Substitutions in an antibody Fv directed at a cystatin domain-containing protein from Arachis

The binder covered a surface of the Arachis cystatin domain-containing protein made of neighbouring strands, the flank of a helix and the surrounding loops. All structures and changes in binding described here came from computation, not experiment.

Target sequence: MRREYYVFCLLFALFITATMASHKEASGGLIADGLNPIKNLNDPHVVDIAQFAVTEHNKQSAAHLKLVKINNGYTQVVSGGINYSLLLSTFGGLSSRYEAIVFENNSQNSRKLISFRPLHD

Starting Fv: VH: QVQLQQSGPRLVRPSQTLSLTCAISGDSISDSEFLVSWIRQSPSRGLEWLGRTLFGNDGFDDYAVSVKSRITVNPDTSRNQFTLQLNSVTPEDTALYYCAREDAGDEKYLYVLQYWGQGTLVTVSS VL: QSALTQPASVSGSPGQSITISCTGTSSDIGYFDEVSWYQQHPDKAPKVLLYEVSKRPSGVSSRFSGSKSGNTASLTISGLQAEDQADYHCSSFVVNYGQVFGGGTKLTVL

Folding the sequences together gives this model.
């Protein structure tokens, strides 16, 4: 397993813990579940989430990243929706790899980019 | 401008590894990152993209499903070249192999196979 | 292998306009605007004609134009000339699949 995957798993686990604690206080009922691996990274919905992350990051940072590949990903059910944590390969940025976290609400009509961070080897 | 020159063997025996090299020359090699790819062409399958890697920073694997278990594309930025390794070849791997460079084009969301090597006809036969 | 569908051959006379179709799915051509077209003369490497559905690189004649509707992209060649006799390939970039090509279309100029 490459070093950035170890770091991605550790950072994702820490973020999920912090997100669960925050949502538990707000919702009063967040289920503290483990990470659920995304089995099909080619699922059109997962691809759309990844593309949203890149597009939103580009808008927020005046960047010009292009999404090439989804290397890995996890979901977690949280209060009000699902967190998607994705390891992305990109072109045109300071790094070739990024960690992206996207929240999508239960109705699947709202998304928010929670985090978009470069990974360095 | 940018030129791609291929080299490598034209005959490979079944079960061996096919190795090809693509040398990149021209004005824009040192200025920016770009993607490099291998494509092959045969009468029965037409053009078939095999895989790509980033030429510049850290490489990543982006390989066609059909060859994913057998292929490696390696950049060598110090020599301005990249290679194809295709393991465990069979006669079905007989094809005209091209290297190519993918640039962003004019739009930030576009990948274009803008520069192509001259092609290398590789026969896999005993 | 996932492929885009093109007619095997088309023909036209000098001065005519012809159109070559390239049909994919809602997951490739229908979703991405990353369609490219390549011209390939015998014993030559492909040469890009169009990118991003309809954009022409510098040096490509305005006789070549492109469009997309739903899951189908189209290359139109107006004012057909003898030198246009070649194979034409469409391609789409697809996240996780890289470049996906059509089967190619042989254009004959009669």

Binder residues carry H: for the heavy chain or L: for the light chain, numbered sequentially along each; target residues have no prefix. Initially, the heavy chain lay against the strands around Val68 and Phe91, while the light chain reached from Val68 to Asn42 in a loop and Asp48 on the helix.

The first variant changed H:Leu110 to Ser in CDR-H3, where the leucine had only grazed Lys66. The predicted effect was positive, and the substitution was kept. Serine made similarly marginal contact, and a few interactions elsewhere disappeared, including that of H:Leu54 with Phe91. The contacts did not explain the gain.

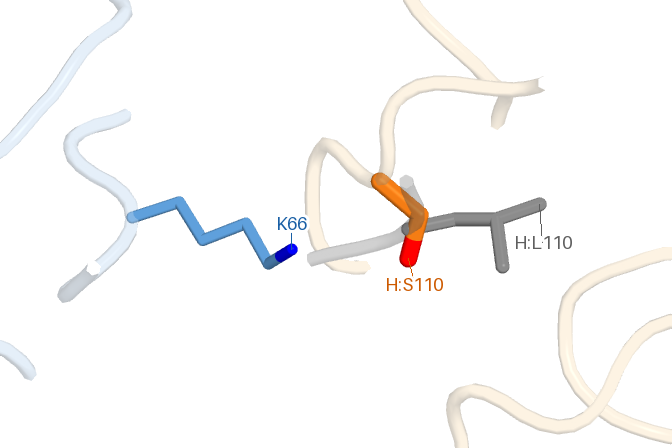
H:Leu110 to Ser beside Lys66, with the old side chain in gray, the new one in orange and the target in blue. Here and below, any dashes link polar atoms that lie close in one sampled model; the text goes by what most predictions agree on, which may be fewer bonds.

The next variant combined H:Gly59 to Trp in CDR-H2, L:Tyr31 to Lys in CDR-L1 and L:Phe93 to Leu in CDR-L3. The glycine had brushed Arg97, the tyrosine had hydrogen-bonded to Asp48, and the phenylalanine had rested on Val68. It ranked far worse than the best design so far. The binder could not be placed reliably, and no single substitution could be blamed.

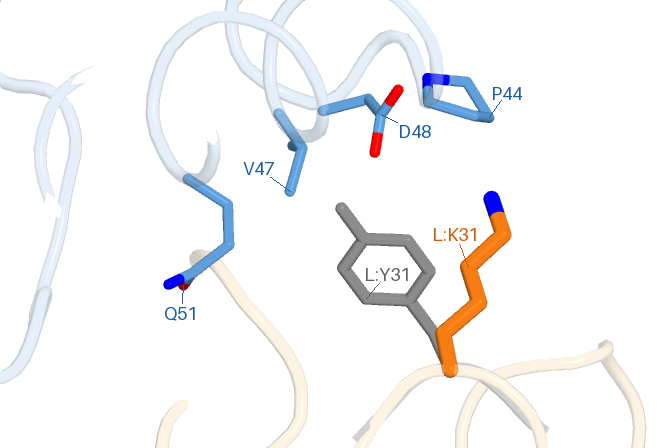
L:Tyr31 to Lys, overlaid on the earlier design's pose, with Pro44, Val47, Asp48 and Gln51.

H:Tyr111 to Glu replaced a CDR-H3 ring that lay against Phe91. This variant underperformed badly in silico and yielded no dependable binding geometry. A carboxylate was probably costly to strip of water beside an aromatic side chain.

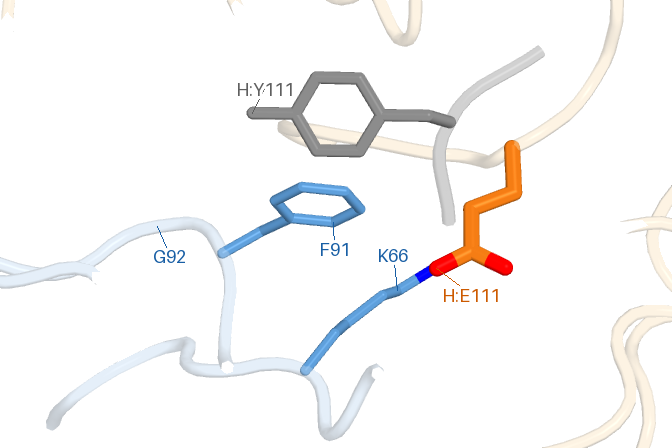
H:Tyr111 to Glu near Lys66, Phe91 and Gly92.

In CDR-H2, H:Asp61 to Gln altered a residue joined to Lys69 by a backbone hydrogen bond. The predicted effect was strongly negative, and the binder's placement became uncertain. A backbone bond alone did not account for this, although aspartate's charge or shorter length may have supported the local conformation.

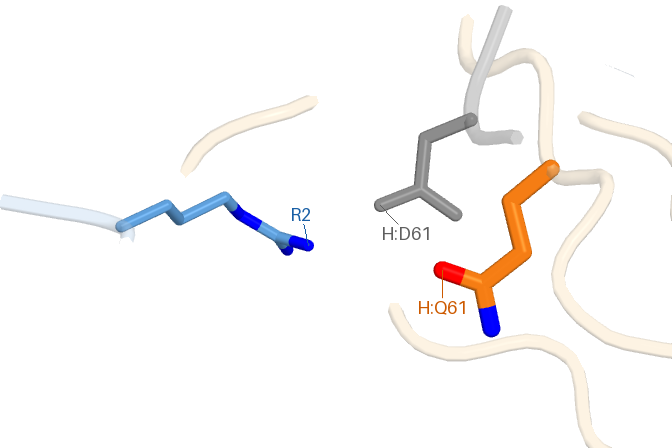
H:Asp61 to Gln, shown with Arg2.

L:Tyr31 to Phe removed the hydroxyl from a residue that both leaned on Asp48 and hydrogen-bonded to it. The variant ranked worse. The ring now lay against Val47 and Asp48 without the hydrogen bond, suggesting that nonpolar contact could not replace that polar link to the helix.

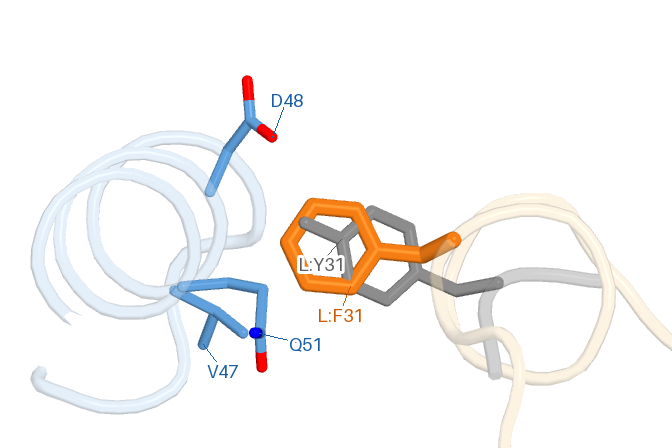
L:Tyr31 to Phe beside Val47, Asp48 and Gln51.

H:Tyr111 to Ile exchanged the ring against Phe91 for a branched aliphatic side chain. The result was expected to be a much stronger binder and became the best design so far, retaining H:Ser110. Isoleucine only skimmed Lys66, Val68 and Phe91, but H:Leu54 regained its contact with Phe91. A smaller nonpolar residue may have let the neighbouring loops settle around this patch.

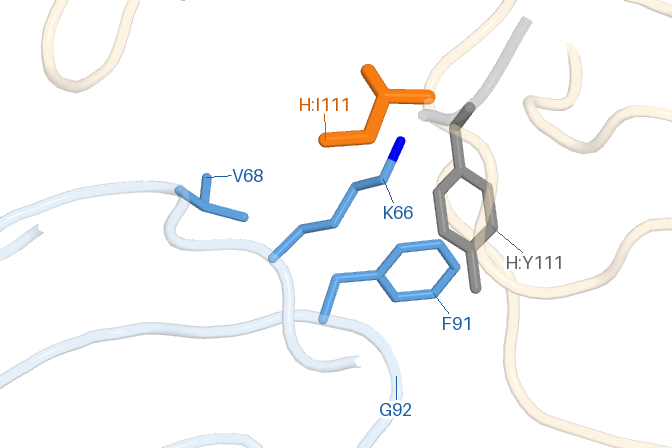
H:Tyr111 to Ile among Lys66, Val68, Phe91 and Gly92.

H:Ile111 to Asp then placed a short acid where isoleucine had lightly met Lys66, Val68 and Phe91. It ranked far worse, with no trustworthy model of the complex. Any attraction to Lys66 was apparently outweighed by the cost of putting charge in hydrophobic surroundings.

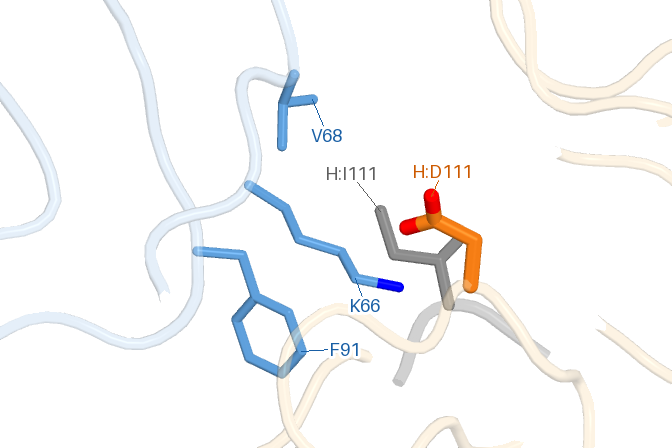
H:Ile111 to Asp, overlaid on the earlier design's pose, with Lys66, Val68 and Phe91.

Another variant joined H:Gly59 to His, H:Phe60 to Met and H:Ser110 to Trp. The glycine backbone had bonded to Arg2 and Arg97, the phenylalanine had covered Val68, Ser89 and Ser96, and the serine had just reached Phe91. The predicted effect was strongly negative. Histidine found no stable partner and methionine kept only Val68, although tryptophan lay against Phe91. The salt bridge from L:Glu52 to Lys66 also vanished. Reduced coverage of the strands may have contributed, but the substitutions were not tested separately.

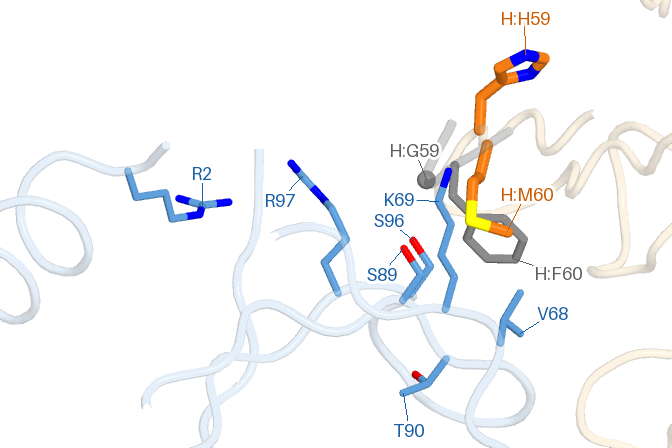
H:Phe60 to Met and H:Gly59 to His, with Arg2, Val68, Ser89, Ser96 and Arg97.

L:Val95 to Thr introduced a hydroxyl into a CDR-L3 side chain resting on Leu67. The variant underperformed in silico. Threonine kept that contact and added a hydrogen bond to the Leu67 backbone, which perhaps failed to repay the cost of burying a polar group.

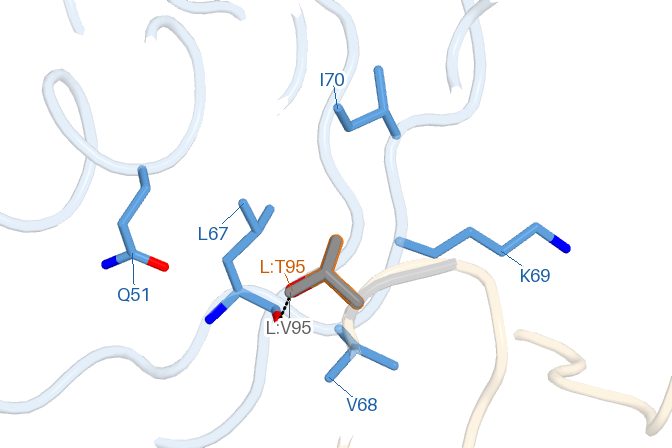
L:Val95 to Thr near Gln51, Leu67, Val68, Lys69 and Ile70.

In CDR-H1, H:Leu35 to Phe enlarged a residue that touched Phe91. This was expected to give a weaker binder. The ring reached both Val68 and Phe91, while the framework residue H:Asp62 lost contact with Val68, so the extra bulk may have crowded an already occupied space.

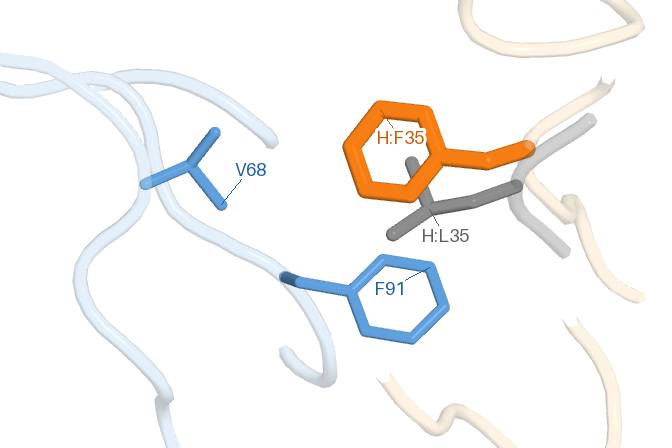
H:Leu35 to Phe beside Val68 and Phe91.

H:Gly56 to Asn and H:Gly59 to Tyr in CDR-H2 were next combined with L:Glu52 to Tyr in CDR-L2. H:Gly56 had lacked a consistent target partner, H:Gly59 had made backbone hydrogen bonds to Arg2 and Arg97, and L:Glu52 had formed a salt bridge with Lys66. The variant outperformed the best design so far in silico, and all three substitutions were carried forward. Of the new residues, only H:Tyr59 consistently met the target, at Tyr5. Elsewhere, H:Ile111 settled against Phe91 and L:Phe93 against Lys66, while some other contacts lapsed. The new packing may have outweighed the lost polar bonds, though credit could not be assigned to one substitution.

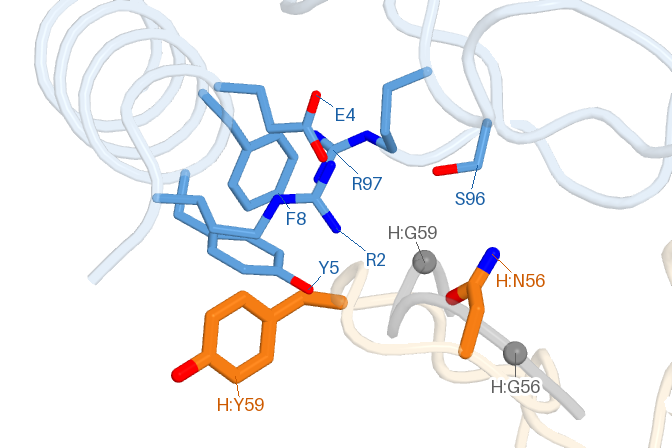
H:Gly59 to Tyr and H:Gly56 to Asn, with Arg2, Glu4, Tyr5, Phe8 and Arg97.

H:Ile111 to Glu changed a residue that now pressed against Lys66 and Phe91. The variant ranked far worse. Glutamate scarcely reached either partner, and the backbone bond between H:Asp61 and Lys69 was lost. Together with the earlier acidic variants, this suggested that the site needed nonpolar character despite the nearby lysine.

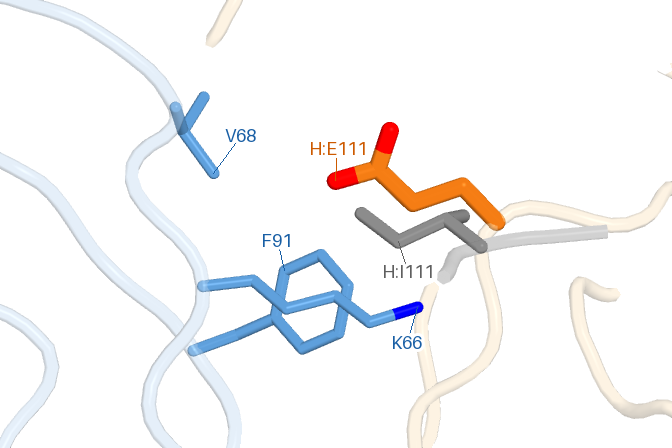
H:Ile111 to Glu near Lys66, Val68 and Phe91.

H:Tyr109 to Asp replaced a CDR-H3 residue that lay on Asn58 and His64 and made a backbone hydrogen bond to Lys66. The predicted effect was neutral, and tyrosine was retained. Aspartate lost the packing but preserved the backbone bond, implying that the ring was dispensable here.

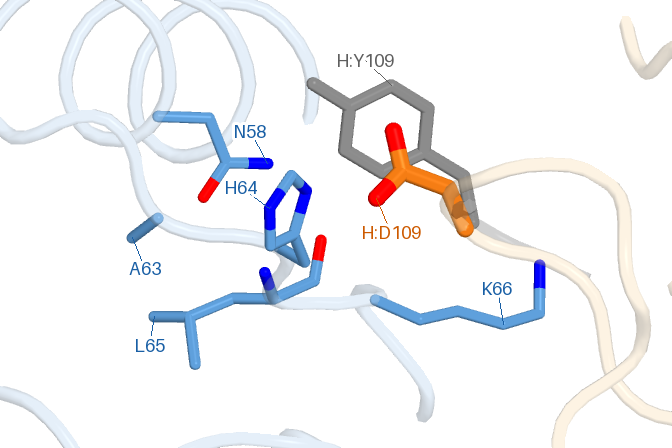
H:Tyr109 to Asp beside Asn58, His64 and Lys66.

H:Glu33 to Gln, H:Asp61 to Trp and L:Asn96 to Glu were made together. The CDR-H1 glutamate had touched Phe91, and the aspartate had held its backbone bond to Lys69. The CDR-L3 asparagine had hydrogen-bonded to Asn42 and the backbones of Leu41 and Ile70, while pairing its own backbone with that of Val68. The variant was expected to be a much weaker binder, and no reliable bound arrangement emerged. Disruption of the asparagine's network was one plausible cause, but replacing H:Asp61 alone had already proved very costly.

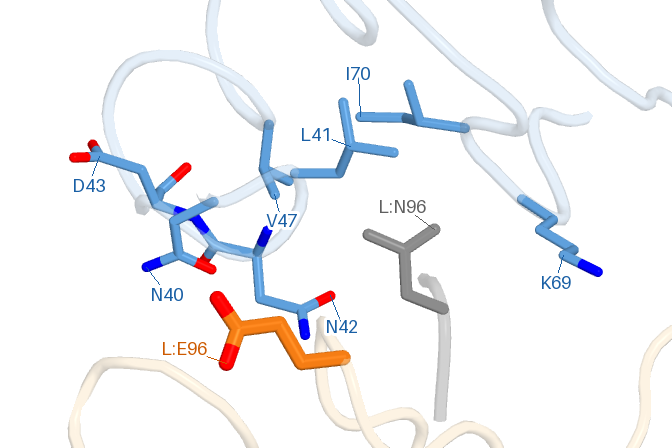
L:Asn96 to Glu, overlaid on the earlier design's pose, with Leu41, Asn42, Lys69 and Ile70.

L:Val95 to Pro put a cyclic residue at the contact with Leu67. It underperformed by a wide margin in silico. Proline still met Leu67, and other light-chain residues gained contacts, so the contacts offered no explanation. Its constrained backbone may have strained the loop next to L:Asn96.

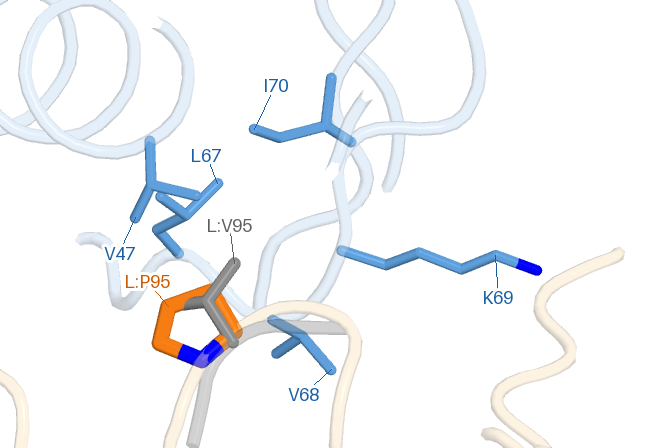
L:Val95 to Pro near Val47, Leu67, Val68 and Ile70.

L:Tyr31 to Ala truncated the side chain that lay against Asp48 and hydrogen-bonded to it. The predicted effect was negative. Alanine made no lasting target contact, and new packing of L:Phe32 and L:Val95 against Val47 apparently did not compensate. As with phenylalanine, the missing hydrogen bond was a likely cause.

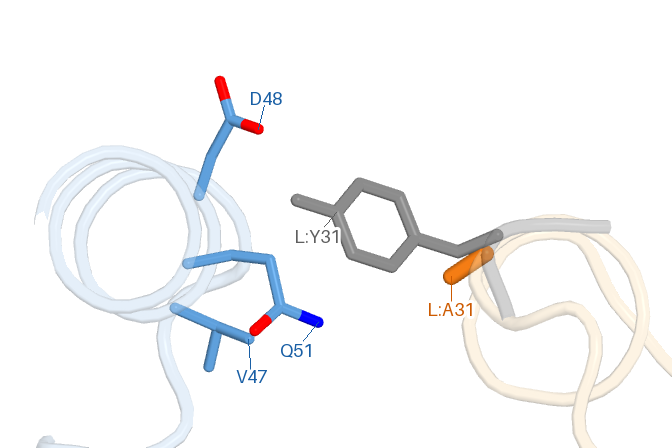
L:Tyr31 to Ala beside Val47, Asp48 and Gln51.

The best design overall carried H:Gly56 to Asn, H:Gly59 to Tyr, H:Leu110 to Ser, H:Tyr111 to Ile and L:Glu52 to Tyr. It ranked far better than the start, and its interface was predicted with confidence.

Final Fv: VH: QVQLQQSGPRLVRPSQTLSLTCAISGDSISDSEFLVSWIRQSPSRGLEWLGRTLFNNDYFDDYAVSVKSRITVNPDTSRNQFTLQLNSVTPEDTALYYCAREDAGDEKYSIVLQYWGQGTLVTVSS VL: QSALTQPASVSGSPGQSITISCTGTSSDIGYFDEVSWYQQHPDKAPKVLLYYVSKRPSGVSSRFSGSKSGNTASLTISGLQAEDQADYHCSSFVVNYGQVFGGGTKLTVL

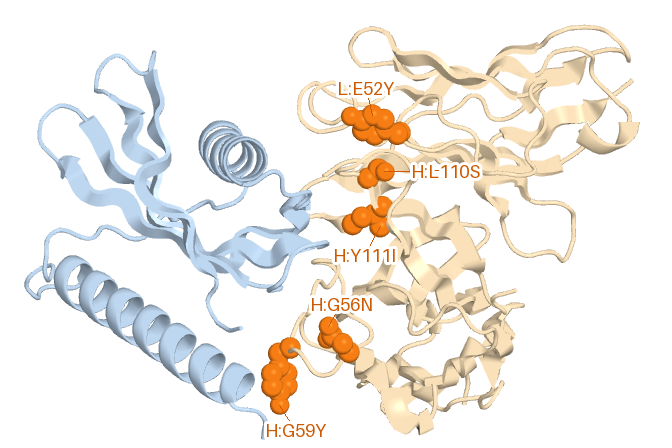
The final complex, with the target in pale blue, the binder in pale orange and side chains that differ from the start as orange spheres.

Overall, the predictions favored closely fitted nonpolar side chains around Val68 and Phe91, supplied by H:Leu35, H:Leu54, H:Phe60, H:Ile111 and L:Phe93. Isoleucine at H:111 and leucine at H:35 were preferred to the aromatic alternatives tried. In the light chain, they favored valine at L:95 against Leu67 and a hydrogen-bonding tyrosine at L:31 against Asp48. They also favored keeping H:Asp61 and, less certainly, the polar network of L:Asn96. Serine was preferred to leucine at H:110, H:109 tolerated aspartate with its backbone bond intact, and H:Tyr59 was supported only as part of a combination. The changes to avoid were acids at H:111, added bulk at H:35, threonine or proline at L:95, and loss of the hydroxyl at L:31.